Nanobody variants against the 8.4 kDa cro protein

An arginine of the 8.4 kDa cro protein is the most distinctive residue of this site, since the starting nanobody meets it with both a framework tryptophan and the CDR3 loop. All structures and outcomes here are computed predictions, and none has been tested by experiment.

Target sequence: MNEVTFGEVIKSVRVSVVADVCGLTPKAIYKWLERGSLPRTEFTGETEYADKIAKASGGKYSAAQIRRIGKQQFVM

Starting nanobody (VHH): QVQLVETGGGLVQPGGSLRLSCTASGFTFSRSTLNWVRQAPGKGLEWLSGIGHKGNHPYYVDSVKGRFTISRDNAKNTLYLQMNSLQPDDTAVYFCARNSPGGRDDPDELAYWGQGTQVTVSS

Predicted structure:
């Protein structure tokens, strides 16, 4: 069973739209795509980027789904 | 001028504990996200833990979860790392680091760093 990837979600919503709704530049979104993950601030609870992306997707993806597929690997 | 100064490193036996401190000046400490990062000999930087003022819930990498505790005292402008059950592979220079304010190009950027404090765990 194949699940959508973080990169596929970001590209589906479009980089420029994700940047705009998150209050970031496209450069930040390309860095997310390079590592396949959301920033650490999302997981410390300081930012709500996944919620903004979910809203911009018109509900195609949930915030919980986006956080799960975009979770950083912090293990060495 | 932003300053971060780590103290509390030293030599400790395996299974021992240390408490690191990071004293901050030159910025509004109570509004900043703060982090502990380490660099083992010959290795790259490893982010360990972060704590933000908004969420107040610390986040840890799996390798230190349960053993290390990050905390902050905003009245003293001080960040802490309590390290328990230390093992030789915890040997590293430990840095305190602050996120960039308004990091629109990279929200994970750590723009301000202390000089580091050496922790050596030797059997």
């Amino acid at each position: 069973m194949n699940e959508v990837t973080f990169g596929e979600v970001i590209k589906s919503v479009r980089v420029s739209v994700v940047a705009d709704v998150c209050g970031l530049t496209p450069k930040a979104i390309y860095k997310w795509l390079e590592r396949g993950s959301l920033p650490r601030t999302e997981f410390t609870g300081e930012t709500e980027y996944a919620d903004k992306i979910a809203k911009a997707s018109g509900g195609k993806y949930s915030a919980a789904q986006i956080r799960r597929i975009g979770k950083q690997q912090f293990v060495m | 001028q932003v300053q971060l100064v780590e103290t509390g490193g030293g030599l400790v036996q395996p299974g021992g504990s240390l408490r690191l401190s990071c004293t901050a000046s030159g910025f509004t400490f109570s509004r900043s996200t703060l982090n502990w990062v380490r660099q083992a000999p010959g290795k790259g930087l490893e982010w360990l833990s972060g704590i933000g003022h908004k969420g107040n819930h610390p986040y840890y990498v799996d390798s230190v979860k349960g053993r290390f505790t990050i905390s902050r005292d905003n009245a003293k402008n001080t960040l802490y790392l309590q390290m328990n059950s230390l093992q030789p592979d915890d040997t590293a220079v430990y840095f305190c680091a602050r996120n960039s304010p308004g990091g629109r190009d990279d929200p994970d950027e750590l723009a301000y760093w202390g000089q580091g404090t050496q922790v050596t765990v030797s059997s």

Numbering is sequential along each chain and follows no antibody scheme. At the start, binder residues 104 to 108 in CDR3 run past target Thr25, Lys27, Lys31 and Arg35 to that arginine, Arg40. CDR1 and CDR2 face target Phe43, Thr44 and Glu46. Each design is made from the best design so far and compared with it.

Design 1. D108Y, in CDR3, is disfavored by the calculation. Binder Asp108 forms salt bridges with target Arg35 and Arg40, rests against Pro39, and hydrogen-bonds to Gln72 and the Arg40 backbone. With tyrosine, the nanobody cannot be placed reliably, probably because a large neutral ring is a poor substitute for a small carboxylate between two arginines.

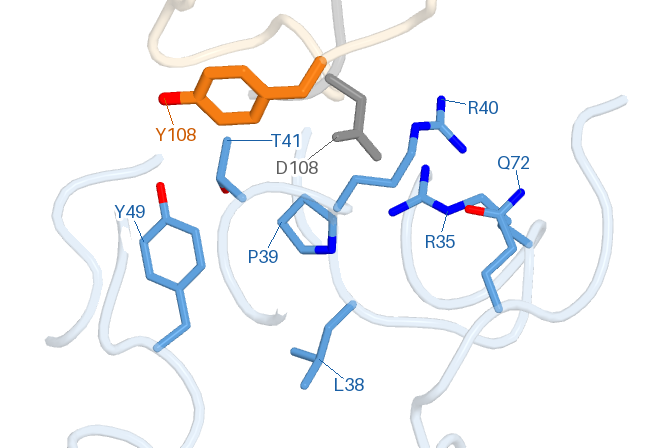
D108Y is shown with the old side chain gray, the new one orange, and target residues including Arg35, Pro39 and Arg40 blue. These views use one predicted model apiece and draw its polar contacts as dashes; the text goes by what most predictions agree on, which may be fewer bonds.

Design 2. The calculation is indifferent to K54R, in CDR2. The lysine only grazes target Glu46, and the arginine only grazes target Gly45, while binder Lys65 comes near the like charge of target Lys71. A conservative replacement at the rim seems to matter little, and the starting design stays.

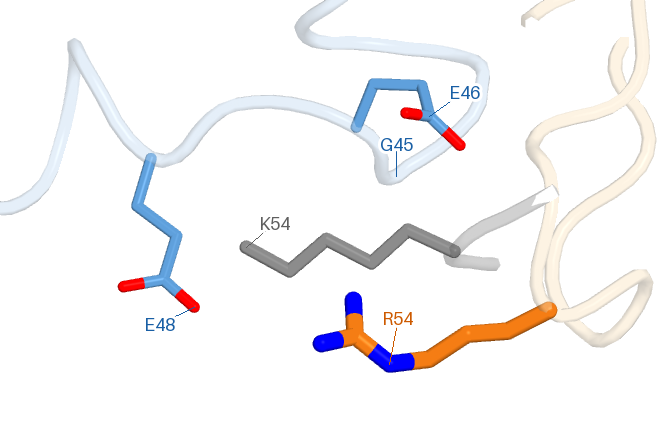
K54R appears beside target Gly45, Glu46 and Glu48.

Design 3. H57I, also in CDR2, is strongly favored and is carried forward. The histidine hardly reaches target Thr44, whereas isoleucine packs against it, and binder Tyr59 gives up its own contact with that residue. A branched nonpolar side chain plausibly fits the threonine's methyl group better than a polar ring does.

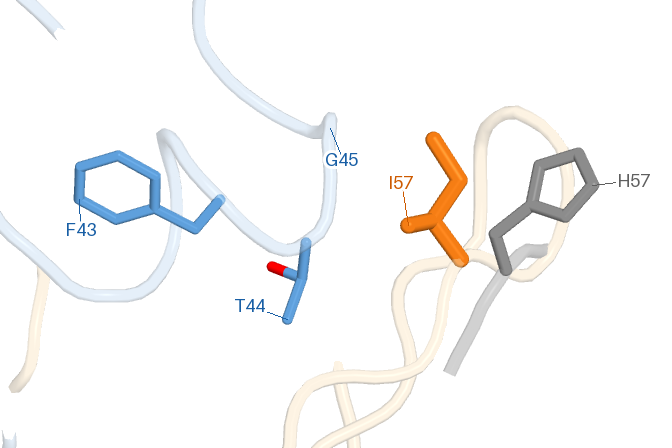
H57I is drawn with target Phe43, Thr44 and Gly45.

Design 4. Together, the CDR3 replacements D105N, D106S and L110H are strongly disfavored. Beforehand, binder Asp105 hydrogen-bonds to target Thr25 and lies against Lys27, binder Asp106 pairs with target Lys31, and binder Leu110 touches target Met76. The variant has no dependable binding mode. Removing two negative charges beside two lysines is a likely cause, although the three effects cannot be separated.

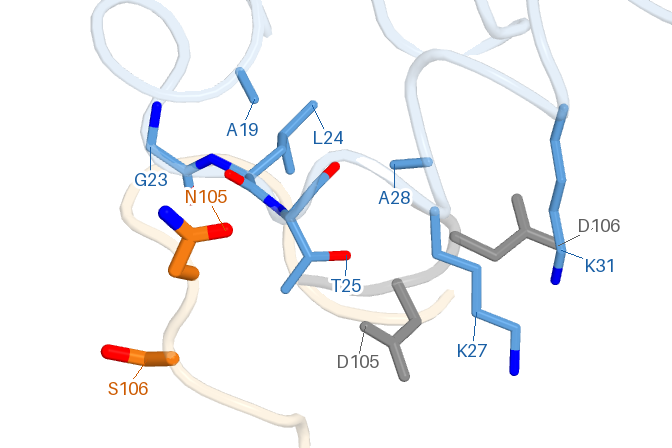
D105N and D106S are laid onto the earlier design's pose near target Thr25, Lys27 and Lys31.

Design 5. I57Y in CDR2 comes with D105L and D108A in CDR3, and the calculation strongly disfavors the set. It replaces the isoleucine on target Thr44, the aspartate bonded to target Thr25 and the aspartate between target Arg35 and Arg40. The resulting complex is too uncertain to show new contacts. Again two acids are lost, which may explain the result without singling out either.

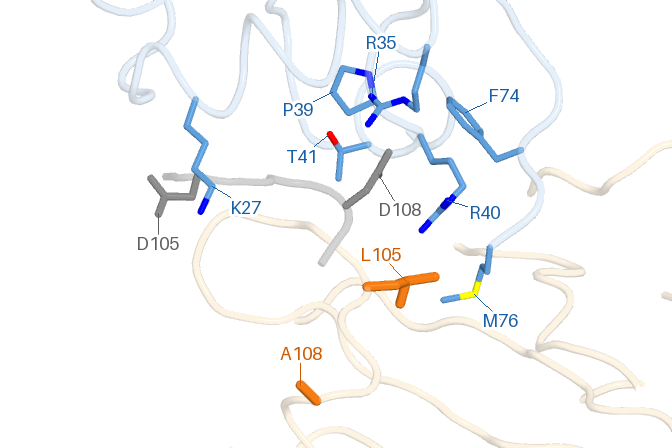
D105L and D108A are overlaid on the earlier design's pose with target Lys27, Arg35 and Arg40.

Design 6. D105E, in CDR3, is favored and joins H57I in the best design so far. The aspartate hydrogen-bonds to target Thr25 and, through its backbone, to Ala28. Glutamate trades these bonds for packing on Thr25 and a salt bridge with target Lys27, presumably because the extra methylene brings its charge within reach. Nearby, binder Asp108 loses its salt bridge with target Arg40 but gains a hydrogen bond to the Thr41 backbone, and binder Arg104 loses one bond to target Thr25.

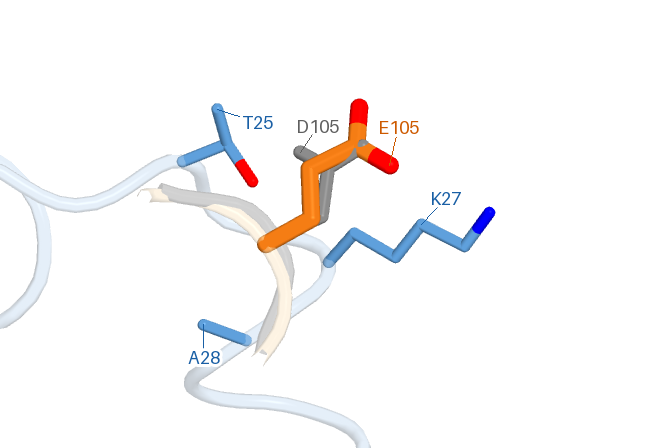
D105E is shown with target Thr25, Lys27 and Ala28.

Design 7. The calculation strongly disfavors G52D, in CDR2. Binder Gly52 lies just within reach of target Thr44 and Glu46, and with aspartate there the nanobody finds no clear position. The added side chain may crowd this spot, and its charge may be repelled by Glu46.

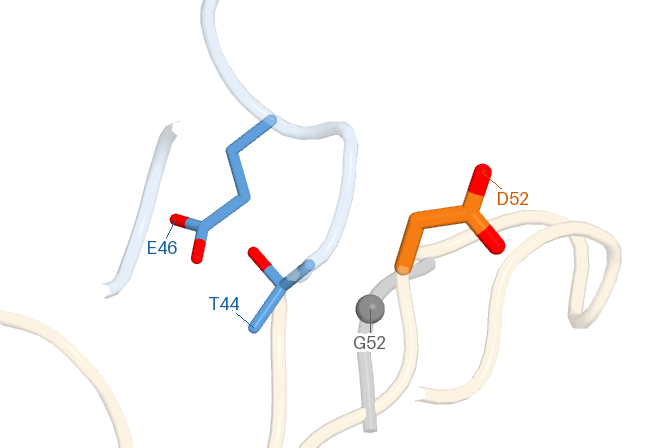
G52D appears with target Thr44 and Glu46.

Design 8. R104L, in CDR3, is disfavored by a wide margin. Binder Arg104 hydrogen-bonds to the backbone of target Gly23, lies against Thr25 and pairs with it backbone to backbone. No trustworthy complex is predicted with leucine. Since leucine could in principle keep the backbone pairing, the loss of the long, positively charged side chain is the likelier cause.

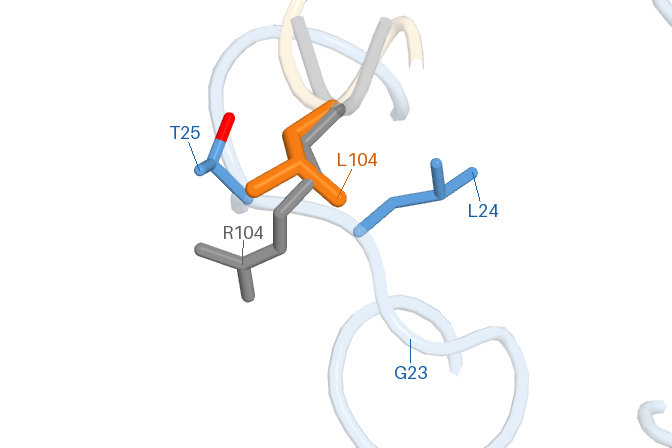
R104L is drawn beside target Gly23, Leu24 and Thr25.

Design 9. L34M in CDR1, H53Y in CDR2 and G103S in CDR3 are favored as a group, and all three are kept. Binder Tyr53 retains the histidine's backbone hydrogen bond to target Glu46 and adds packing against it. Binder residue 34 has no lasting target contact in either form, and residue 103 only brushes target Leu24.

Elsewhere, binder Tyr59 settles against target Arg40, binder Trp47 and Leu110 leave target Met76, and binder Lys54 loses a hydrogen bond to the target Glu46 backbone. The new tyrosine packing is the most visible gain, but no variant isolates it.

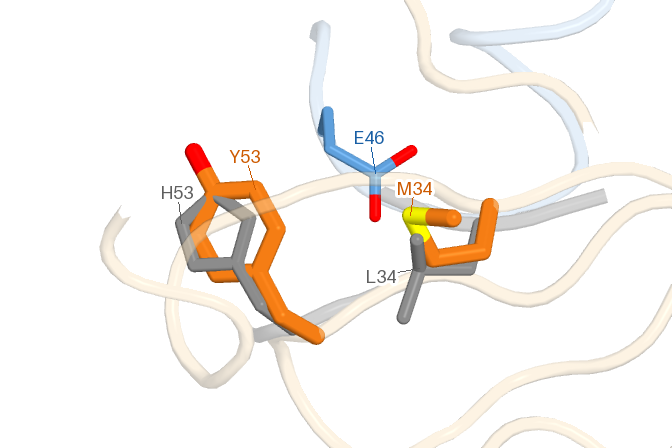
H53Y and L34M are shown with target Glu46.

Design 10. The combination of E105H, D106W and D108E, all in CDR3, is heavily disfavored. The original acids form salt bridges with target Lys27, Lys31 and Arg35, respectively, and the variant cannot be placed with confidence. Two charges give way to rings and the third moves outward by one carbon, any of which could spoil the match to this basic surface.

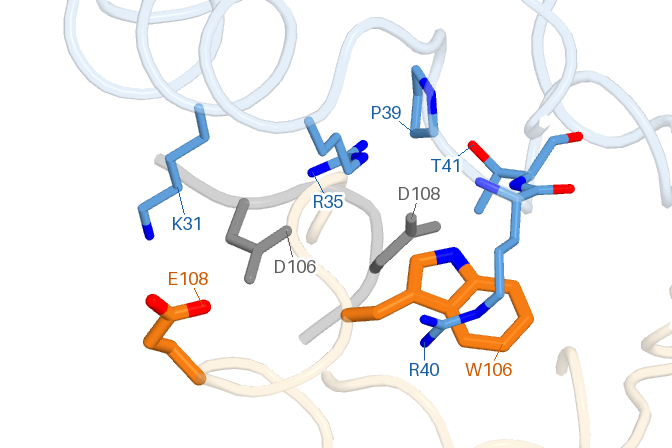
D108E and D106W are laid onto the earlier design's pose near target Lys31, Arg35 and Arg40.

Design 11. With G55R and P58A in CDR2 and R104G in CDR3, the design is strongly disfavored. Binder Gly104 keeps the backbone bond with target Thr25, Arg55 skims target Gly45 and Glu46, and Ala58 loses the proline's faint contact with target Phe43. Binder Thr33, Tyr59 and Glu105 each lose packing, while new contacts form at target Met76 and Glu46. Removing a proline and adding a glycine may loosen both loops, but the contacts point to no single cause.

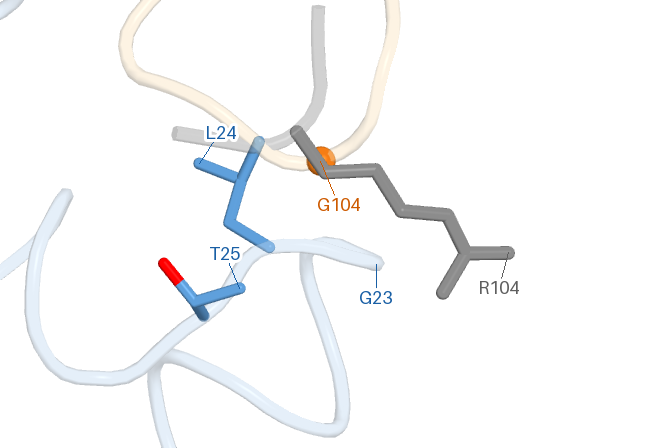
R104G appears beside target Gly23, Leu24 and Thr25.

Design 12. D106Q, in CDR3, is strongly disfavored by the calculation. The aspartate packs against target Lys31 and forms a salt bridge with it, whereas glutamine makes only glancing contact with Lys31 and Arg35. Binder Tyr59, Glu105 and Asp108 also lose contacts, with target Arg40, Lys27 and Thr41 respectively. This single replacement suggests that the charge at 106 helps seat the surrounding loop.

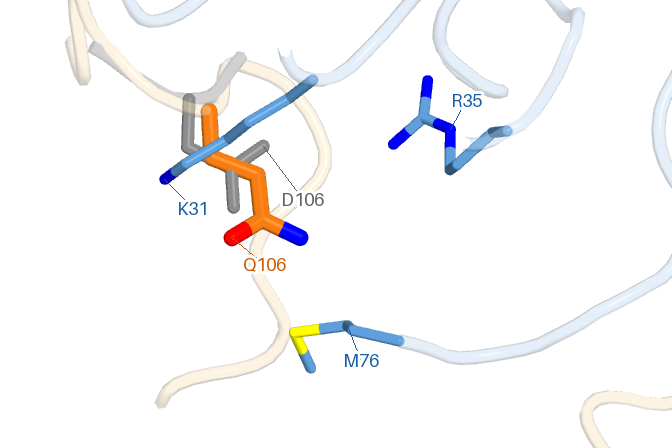
D106Q is drawn with target Lys31, Arg35 and Met76.

Design 13. T33I in CDR1, combined with G50E and Y59F in CDR2, is heavily disfavored. In the best design so far, binder Thr33 hydrogen-bonds to target Glu46, Gly50 lies near target Thr44, and Tyr59 rests on target Arg40, Phe43 and Lys71. The variant yields no reliable arrangement. Loss of the threonine hydroxyl or crowding by the new glutamate could be responsible, and the part played by Y59F is unknown.

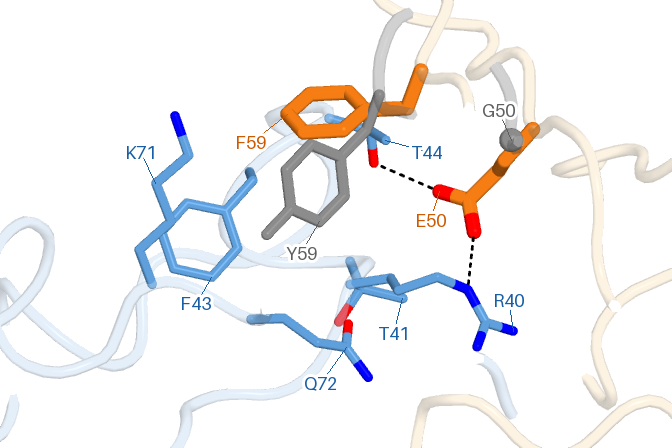
Y59F and G50E are shown with target Arg40, Phe43, Thr44 and Lys71.

Design 14. The calculation disfavors the CDR2 set Y53H, G55R and I57K. Binder His53 keeps the tyrosine's contacts with target Glu46 and adds a hydrogen bond, Arg55 gains a salt bridge with target Glu48, and Lys57 packs on target Phe43 as well as Thr44. These local gains do not explain the outcome. The cost may lie farther away, where binder Tyr59 stops packing on target Arg40 and binder Asp106 on target Lys31.

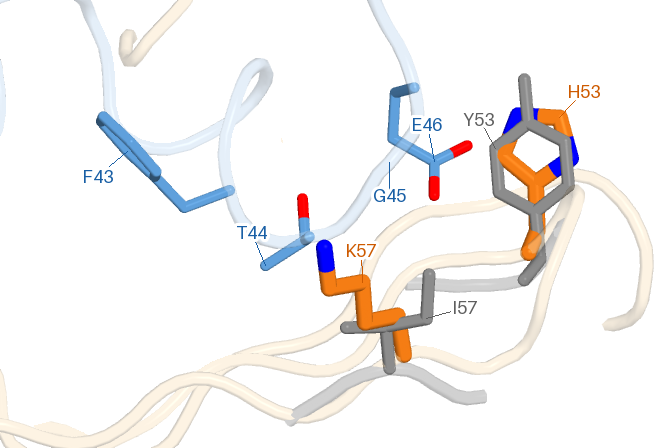
I57K and Y53H appear with target Phe43, Thr44 and Glu46.

Design 15. R104K, in CDR3, is neither favored nor disfavored, so arginine stays. Both residues make the same backbone hydrogen bond with target Thr25. Set beside the leucine of design 8, this suggests that either long, positively charged side chain suits the position.

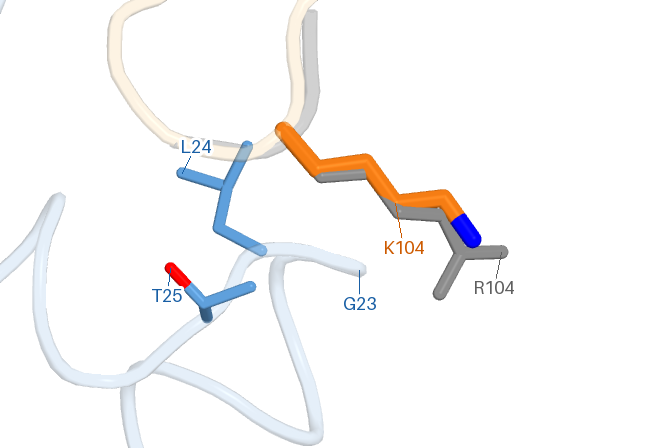
R104K is drawn near target Gly23, Leu24 and Thr25.

Design 16. Lengthening a CDR3 acid with D106E is disfavored. The glutamate forms a salt bridge with target Arg35 in place of the aspartate's pairing with Lys31. Binder Glu105 loses packing on target Lys27 and binder Tyr59 on target Arg40, although Tyr59 and binder Trp47 now touch target Phe74. Charge alone appears insufficient here, with the shorter acid better placed for Lys31.

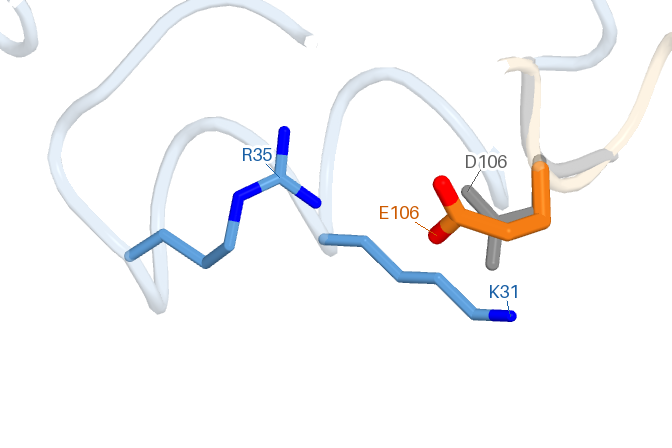
D106E is shown with target Lys31 and Arg35.

Design 17. G50H in CDR2, with D108P and L110Y in CDR3, is disfavored by a large margin. Binder Gly50 and Leu110 have only marginal contacts, with target Thr44 and Arg40, while Asp108 bonds to target Arg35, Arg40 and Thr41. The variant's placement is uncertain. Proline lacks both the carboxylate and a backbone NH, making it a likely contributor, though the two added rings may also interfere.

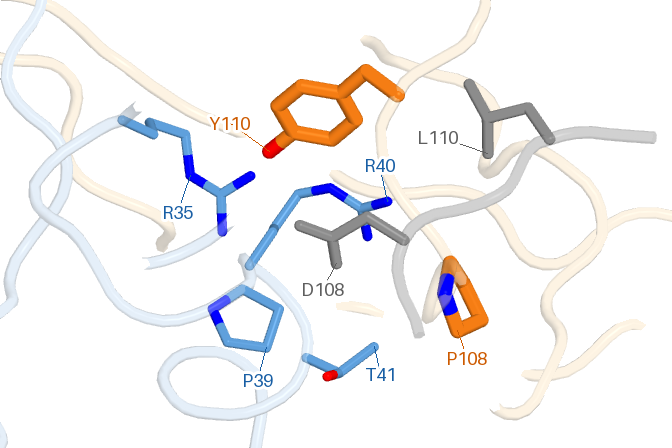
D108P and L110Y appear with target Arg35, Pro39, Arg40 and Thr41.

Design 18. On its own, D108L in CDR3 is strongly disfavored. Leucine branches much as aspartate does, but its side chain cannot form the salt bridge with target Arg35 or the hydrogen bonds to the Arg40 and Thr41 backbone. As with tyrosine in design 1, no convincing complex emerges, which suggests that this position depends on polar bonds more than on filling space.

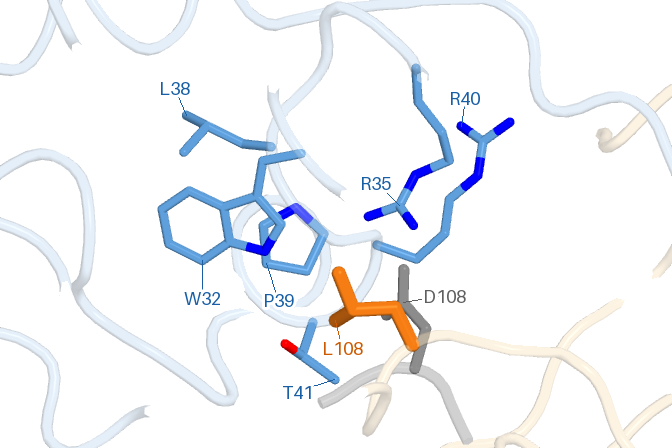
D108L is drawn among target Trp32, Arg35, Pro39, Arg40 and Thr41.

The best design overall is design 9, which carries L34M, H53Y, H57I, G103S and D105E. The calculation strongly favors it over the start and predicts its interface with confidence.

Final sequence: QVQLVETGGGLVQPGGSLRLSCTASGFTFSRSTMNWVRQAPGKGLEWLSGIGYKGNIPYYVDSVKGRFTISRDNAKNTLYLQMNSLQPDDTAVYFCARNSPGSREDPDELAYWGQGTQVTVSS

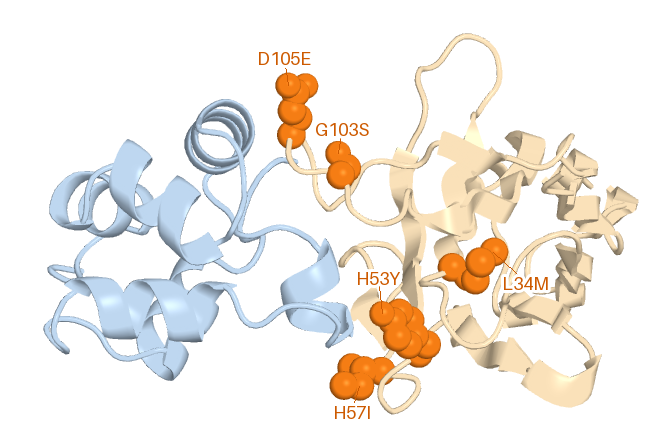
The whole final complex shows the target in pale blue and the binder in pale orange, with side chains that differ from the start as orange spheres.

Against this target, the predictions favor three acids in CDR3, each of a particular length: Glu105 for target Lys27, Asp106 for target Lys31, and Asp108 for target Arg35 and the backbone of Arg40 and Thr41. The length preference is least certain at 108, where glutamate appears only alongside other replacements. Next to the acids, binder position 104 does equally well with arginine or lysine, and Pro107, never varied, packs on target Leu24, Pro39 and Tyr49.

On the other half of the site, the predictions favor isoleucine at binder position 57, against target Thr44. The best design also holds Thr33 and Tyr53 against target Glu46, and Trp47 and Tyr59 against target Arg40, though none of these four is tested alone. The predictions argue against neutral replacements for the CDR3 acids, leucine at 104, and aspartate in place of Gly52, where the binder passes close to the target's own Glu46.